# Nanobody design against a Bacillaceae GNAT family N-acetyltransferase

The target is a GNAT family N-acetyltransferase from Bacillaceae: MENGNLSWRTLEKSDHPFFEVLISQSPKWKELELGNKTLENFFKDHEYAGGEWRVWEVSGTPISVSHHTQSSPSNKKPWLGTLLVHSGFRRKGFGERILDKLSDEMKDKGHKAIYAGVPIMENEWIAFLSECGYEQFKLEKDKQDVQYLIFVKPTMM

The starting nanobody, numbered sequentially rather than by an antibody scheme: QVQLVESGGGLVQAGGSLRLSCTASGRGIRVLAMAWFRQAPGKERDRVSAIGRSGGRTWYHDSVKGRFTISRDNAKNTVYLQMNSLKPEDTAVYYCAAVVLDLDELGEVDLYWGQGTQVTVSS

The two are predicted to dock like this:
Amino acid sequence: MENGNLSWRTLEKSDHPFFEVLISQSPKWKELELGNKTLENFFKDHEYAGGEWRVWEVSGTPISVSHHTQSSPSNKKPWLGTLLVHSGFRRKGFGERILDKLSDEMKDKGHKAIYAGVPIMENEWIAFLSECGYEQFKLEKDKQDVQYLIFVKPTMM
Amino acid sequence: QVQLVESGGGLVQAGGSLRLSCTASGRGIRVLAMAWFRQAPGKERDRVSAIGRSGGRTWYHDSVKGRFTISRDNAKNTVYLQMNSLKPEDTAVYYCAAVVLDLDELGEVDLYWGQGTQVTVSS
Repeated sequence: MENGNLSWRTLEKSDHPFFEVLISQSPKWKELELGNKTLENFFKDHEYAGGEWRVWEVSGTPISVSHHTQSSPSNKKPWLGTLLVHSGFRRKGFGERILDKLSDEMKDKGHKAIYAGVPIMENEWIAFLSECGYEQFKLEKDKQDVQYLIFVKPTMM
Repeated sequence: QVQLVESGGGLVQAGGSLRLSCTASGRGIRVLAMAWFRQAPGKERDRVSAIGRSGGRTWYHDSVKGRFTISRDNAKNTVYLQMNSLKPEDTAVYYCAAVVLDLDELGEVDLYWGQGTQVTVSS
């Protein structure tokens, strides 16, 4: 696991170029979540849904962008939406540390679990969440018949 | 509908050992995580240790690291706390807690508590 202080700050418009680098390094996420939208229009569409977008840093260097909500419109529970890690920082434990910190924050706010929905074709994301203590429990379909695995992680971990 | 039953508490001399166990029971449930908390008289309840379903993810309070070991048996929905090198400050009522997914409900997760078991460490 990489040493160094992990910190975060709210994502700002000035961070869009960094996020675009992460997106270029994440072609399946780009295809499934962004499509042909500009990043600016993508954020406009997400403004309605709420939640927090964060830039994560190690010793002041941006390495990741995440999104989560404390209260999803669907079930009023915390949900992980996005986690993209810069390719140069992958497989060094930073993704897991970010998810653990988010889980601890949700625990401190009184939540018993955090959820995620993952398209079934996202094999690497599924494997990563499982390594981080998320456990699938349900298969769902969206309005376009895309199949999603619903994951849950207890916050007391 | 979910019940937690603790056992294994008691009186032990400082430096001794005890093993606590807690079994979760209920219909149509999946136990996502189990934990031990403790509460000494006049103090707040503190988390001692926790373990996830796979058993590979664990957490320990700094005051017990290296002395206490948590483990679980998923087939029995049972969590264990091996407490070694006990100190008088470990004296408390120890409570089992479980985060339980209700498989009959669509993704509802709740926290359940046992009745507690007394651990007393004499000097």

All structures and outcomes here are computed predictions, with no experimental testing behind them.

## 1. L101T/L111F

With L101T/L111F included, the binder is predicted to underperform the starting design. Originally, these CDR3 leucines rest against target F137 and K112, respectively. The variant cannot be placed reliably on the target, so its contacts offer no explanation.

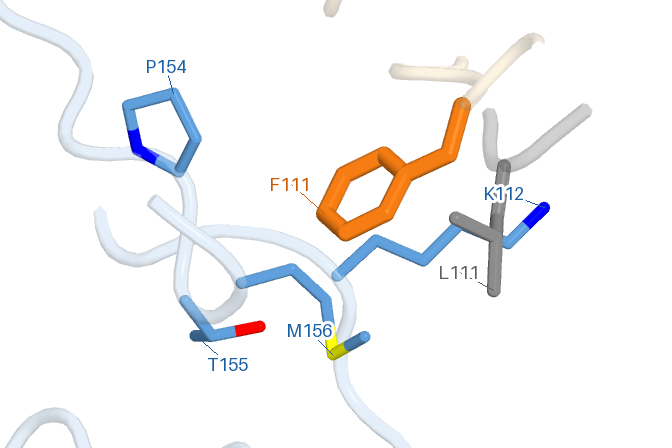
L111F near target K112, P154 and M156, with the old side chain gray, the new one orange and target residues blue. Dashes in these pictures mark polar contacts in a single prediction; a bond that most other predictions lack is treated as absent in the text.

## 2. I51L/E108G

Adding I51L/E108G should weaken predicted binding. Either residue at CDR2 position 51 only grazes target M157, while CDR3 position 108 loses a marginal contact with target K77. Removing an acid near that lysine may matter, as may glycine's flexibility, but neither replacement is tested alone.

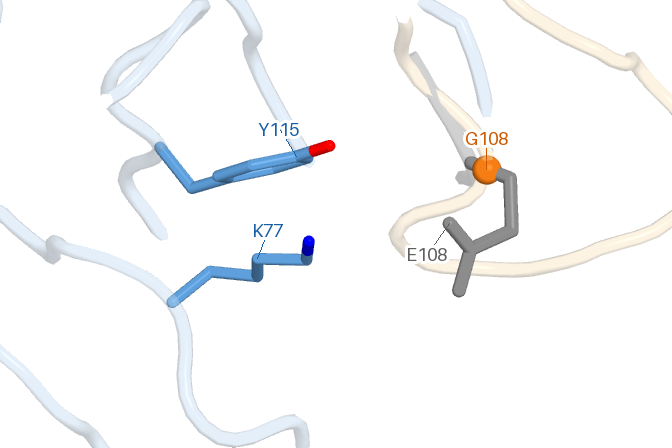
E108G beside target K77 and Y115.

## 3. G52D/R53H

The G52D/R53H variant's modelled affinity is about unchanged, and the starting design stays. In CDR2, D52 finds no stable partner, and H53 lies against target E135 without arginine's salt bridge. That bridge seems dispensable, though a new contact between binder R30 and target F137 may compensate.

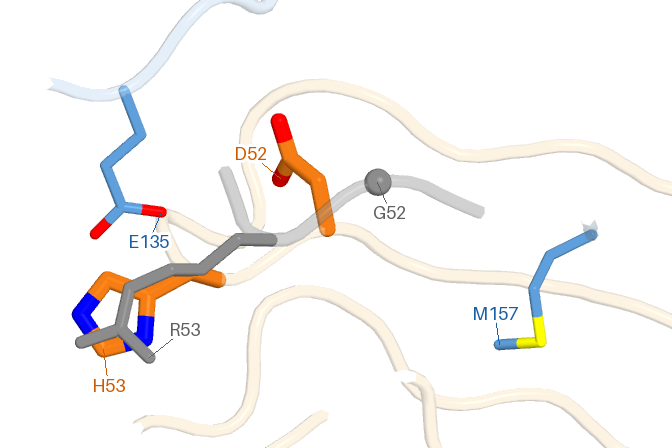
G52D/R53H with target E135 and M157.

## 4. G52R

With G52R in place, the binder is expected to outbind the starting design, making this the current lead. Glycine only brushed target M157, whereas arginine sits near target K153, a normally unfavorable pairing of positive charges. However, the pose shifts: binder A35 and V99 reach target M157, and binder R30 meets target F137, while some packing on target V152 and P154 goes. The benefit may come from this reseating.

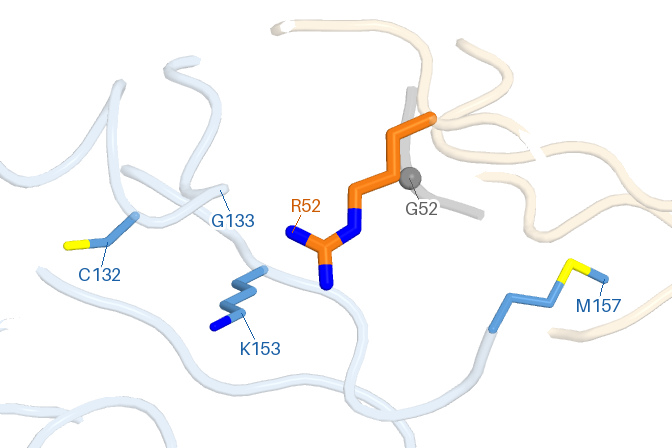
G52R among target C132, G133, K153 and M157.

## 5. R30M/R53E

Adding R30M/R53E to the current lead should make little difference to predicted binding. In CDR1, M30 still touches target F137 but gives up a salt bridge to target E135 and a hydrogen bond to the Q136 backbone. Binder position 53 also loses its bridge to E135. Either these bonds contribute little or new contacts, including binder F37 against target M157, offset them.

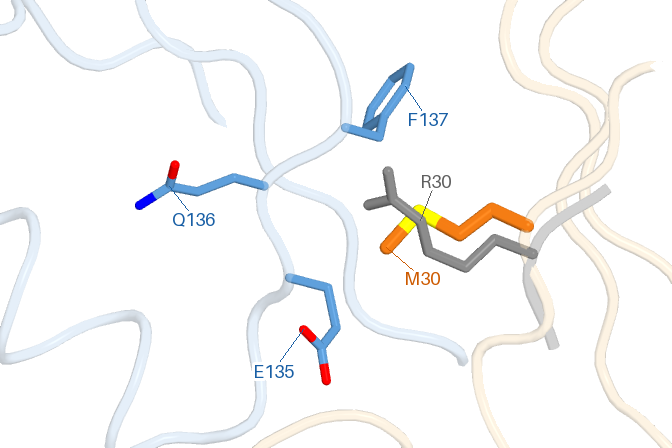
R30M beside target E135, Q136 and F137.

## 6. L32I

The L32I variant's computed affinity holds roughly steady. Isoleucine preserves this CDR1 position's contact with target P154 and adds one with E135. A similarly sized aliphatic side chain appears acceptable, but the current lead keeps leucine.

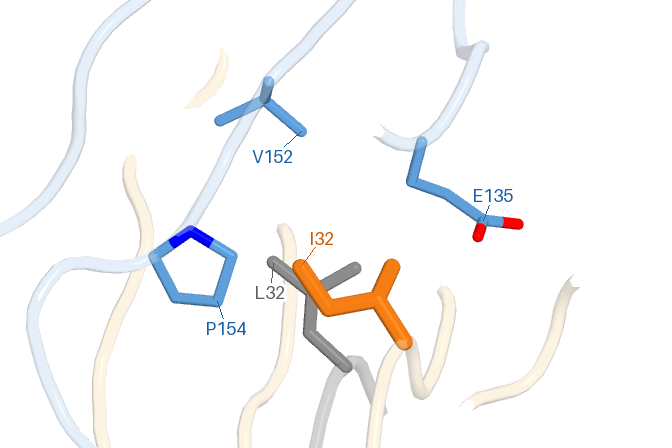
L32I with target E135, V152 and P154.

## 7. V99Y/L101V

As long as it carries V99Y/L101V, the binder is predicted to trail the current lead. Both CDR3 positions keep their target partners: P154, M156 and M157 for position 99, and F137 and V152 for 101. Elsewhere, binder A35 and D110 lose packing against target M157 and K112, respectively, so the altered side-chain sizes may disturb the surrounding fit.

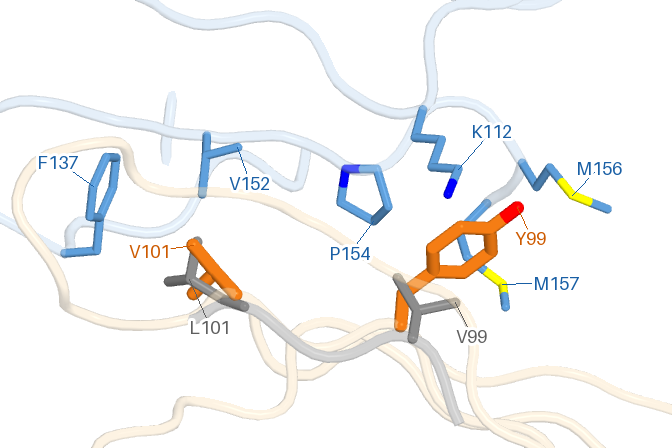
V99Y/L101V with target F137, V152, P154, M156 and M157.

## 8. L32R

Adding L32R should make predicted binding far weaker. Leucine sits against target P154, while the arginine variant has no dependable bound arrangement. A likely reason is the cost of burying a charge against nonpolar surface.

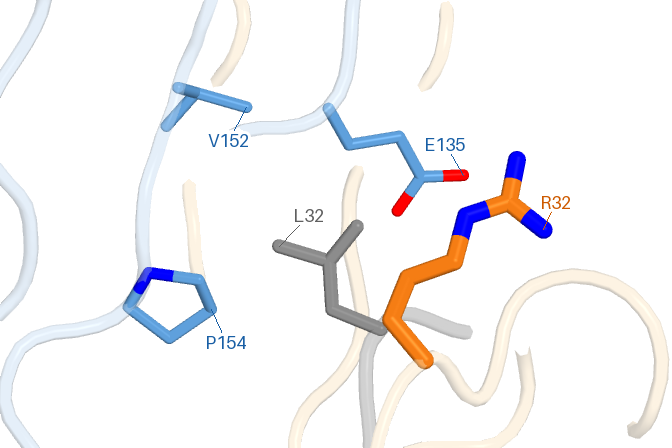
L32R near target E135, V152 and P154.

## 9. S54R

The S54R variant's expected affinity is essentially maintained. In CDR2, arginine turns serine's glancing contact with target E135 into real packing, and binder R52 gains contact with target P154. No new salt bridge appears, which may be why the opposite charge brings no clear benefit. The current lead keeps serine.

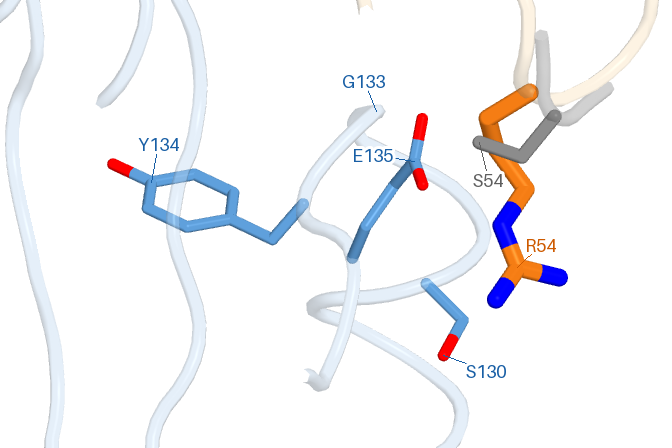
S54R beside target S130, G133, Y134 and E135.

## 10. L101M/D110Q

With L101M/D110Q included, the binder is predicted to fall behind the current lead. Methionine retains leucine's contacts with target F137 and V152. Further along CDR3, neutral Q110 loses aspartate's salt bridge and packing with target K112. That is a plausible cause, although methionine could share responsibility.

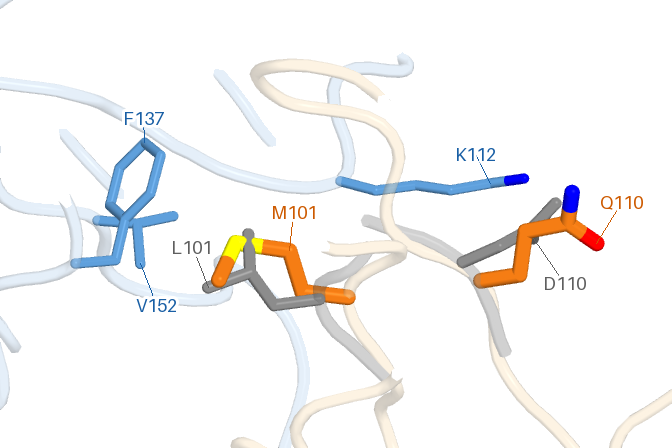
L101M/D110Q with target K112, F137 and V152.

## 11. G55L/L106G

Adding G55L/L106G should tighten predicted binding, and both join G52R in the current lead. CDR2 position 55, previously without a steady partner, now leans on target E131, and binder S54 gains contact with target G133. CDR3 position 106 merely trades a faint contact with target K138 for one with F137. The added CDR2 packing could explain the gain, but the two effects are not separated.

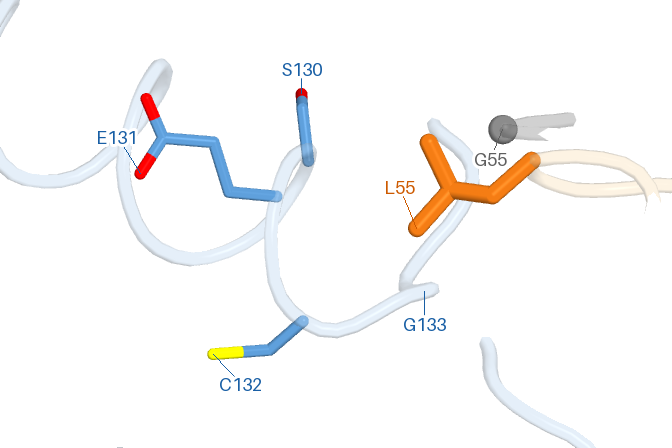
G55L beside target S130, E131, C132 and G133.

## 12. S54D/V109T

The S54D/V109T variant's modelled affinity decreases. Binder D54 keeps serine's contacts but brings a negative charge beside target E135. In CDR3, T109 stays against target A113 and gains a hydrogen bond to Y115, yet loses valine's contact with K112. Binder D110 also stops packing against that lysine. Either charge repulsion or lost packing could be responsible.

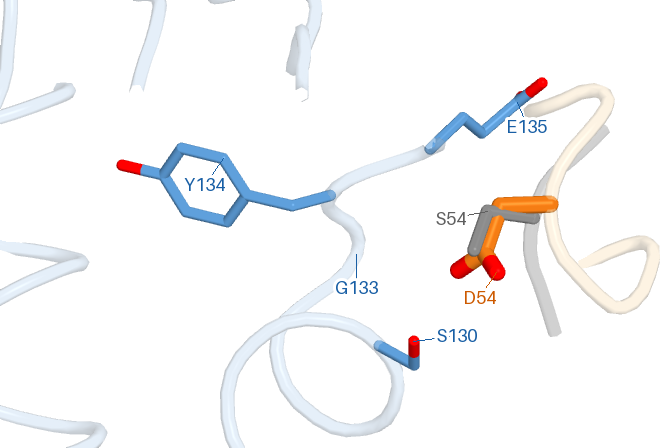
S54D near target G133, Y134 and E135.

## 13. L32W

As long as L32W is present, the binder is expected to underperform the current lead. Tryptophan keeps target P154, reaches E135 and hydrogen-bonds to the G133 backbone, but leaves V152. Binder R30 also loses target F137. The large ring probably fits this patch less well than leucine.

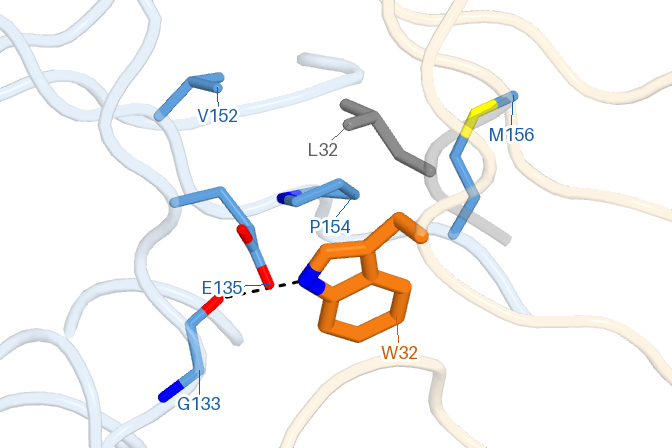
L32W among target G133, E135, V152 and P154.

## 14. R52Y/G107T

Adding R52Y/G107T should loosen computed binding. Binder R52 now hydrogen-bonds to the target backbone at P154 and M157; tyrosine lies against both but keeps only the M157 bond. Binder S54 also loses its packing and backbone bond with target E135. In CDR3, T107 adds a hydrogen bond to target N75 and packing against Y115 and F137, apparently too little to offset the CDR2 losses.

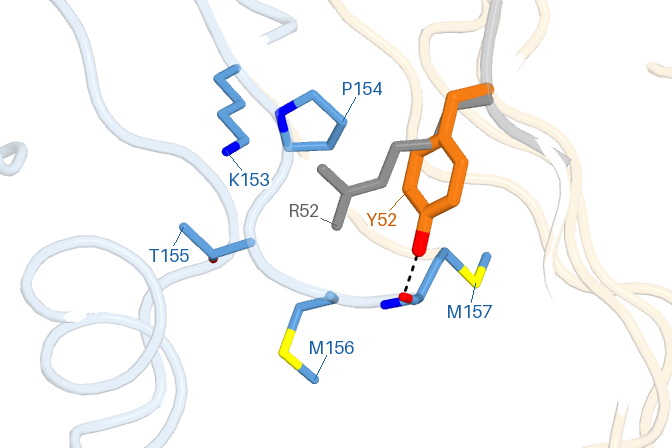
R52Y with target K153, P154 and M157.

## 15. L101W

The L101W variant's predicted affinity drops sharply. Tryptophan contacts target F137, as leucine does, but binder R30 and R53 lose their salt bridges to target E135, and binder R52 loses its bond to the target M157 backbone. Since losing those bridges was tolerated in variant 5, they may be symptoms of a wider misfit caused by the bulky ring.

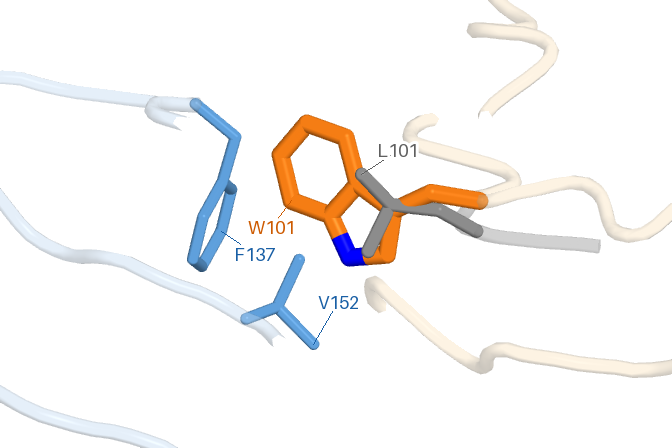
L101W beside target F137 and V152.

## 16. A33I/G107D

With A33I/G107D included, the binder is predicted to outbind the current lead, and both are carried forward. In CDR1, I33 extends alanine's contact with target M157 to P154. Binder D107 keeps the backbone hydrogen bond to target Y115 while adding packing against F137 and a salt bridge with K138. Both suit their surroundings chemically, so either or both may account for the gain.

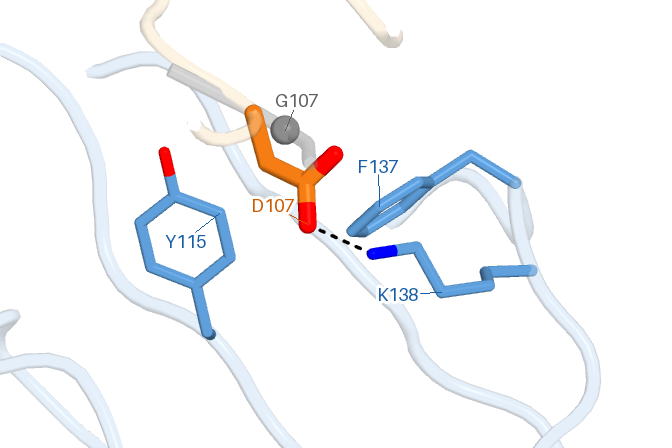
G107D with target Y115, F137 and K138.

## 17. A35L/D107E

Adding A35L/D107E should leave predicted binding much the same, so the current lead stands. In CDR1, L35 meets target M157 just as alanine does. Binder E107 preserves aspartate's interactions and adds packing against target K138, suggesting that either acid can serve here.

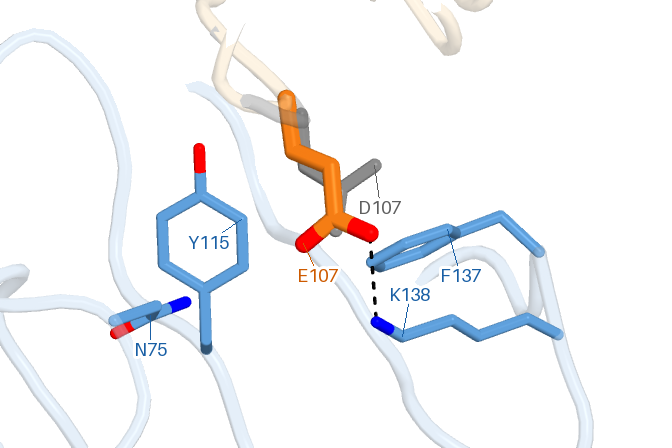
D107E near target N75, Y115, F137 and K138.

## 18. L32N/I33Y

The L32N/I33Y variant's computed affinity falls steeply. Binder N32 keeps target P154 but loses E135 and V152, while binder Y33 keeps target M157 but loses P154. Framework F37 also parts from target M157. A polar amide beside a bulky ring probably disrupts the close nonpolar fit of CDR1.

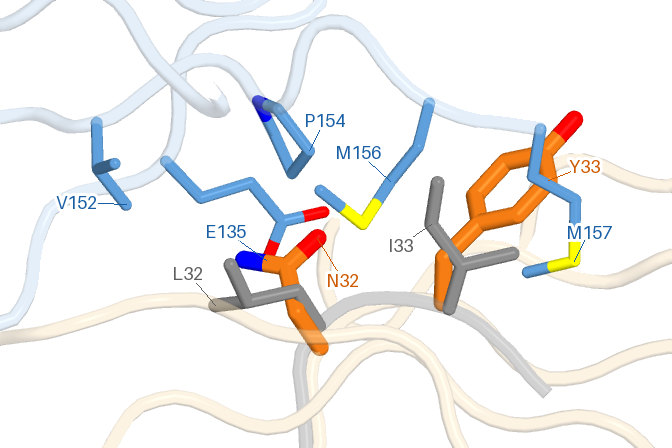
L32N/I33Y with target E135, V152, P154 and M157.

## The final design and what the target wants

The best design is variant 16, which carries A33I/G52R/G55L/L106G/G107D and is predicted to bind far better than the start, with a confidently modelled interface.

Its sequence: QVQLVESGGGLVQAGGSLRLSCTASGRGIRVLIMAWFRQAPGKERDRVSAIRRSLGRTWYHDSVKGRFTISRDNAKNTVYLQMNSLKPEDTAVYYCAAVVLDLDEGDEVDLYWGQGTQVTVSS

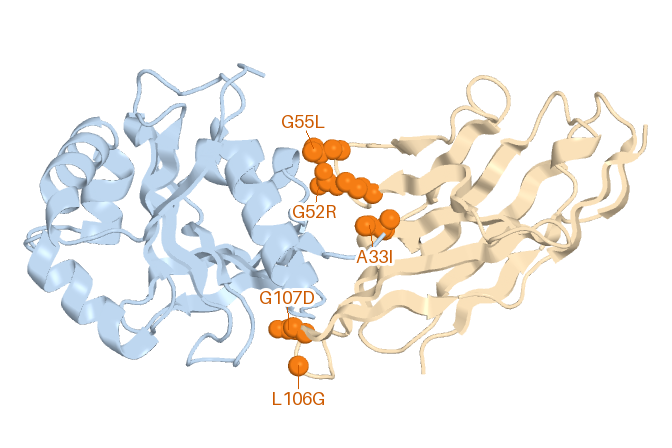
The final complex, with the target pale blue, the binder pale orange and side chains that differ from the start as orange spheres.

The predictions favor medium-sized aliphatic side chains over the target's nonpolar patch of F137, V152, P154, M156 and M157, supplied by binder L32, I33, V99 and L101. Position 32 also accepts isoleucine, whereas every variant replacing L101 fares worse, though only tryptophan is tested alone.

Around that patch, they favor arginine at binder position 52, which ends up bonding to the target backbone at S130 and Y134 and forming a salt bridge with E135. Binder L55 covers target S130 and E131, and the CDR3 acids D107, E108 and D110 pair with target K138, K77 and K112, respectively. Support for L55, G106, I33 and these acids comes only from paired replacements.

The clearest things to avoid are arginine at binder position 32 and tryptophan at 32 or 101. Paired results also argue against L32N/I33Y and against removing the acids at 108 and 110. Overall, the predictions favor a snug aliphatic center bordered by acids that face the target's lysines.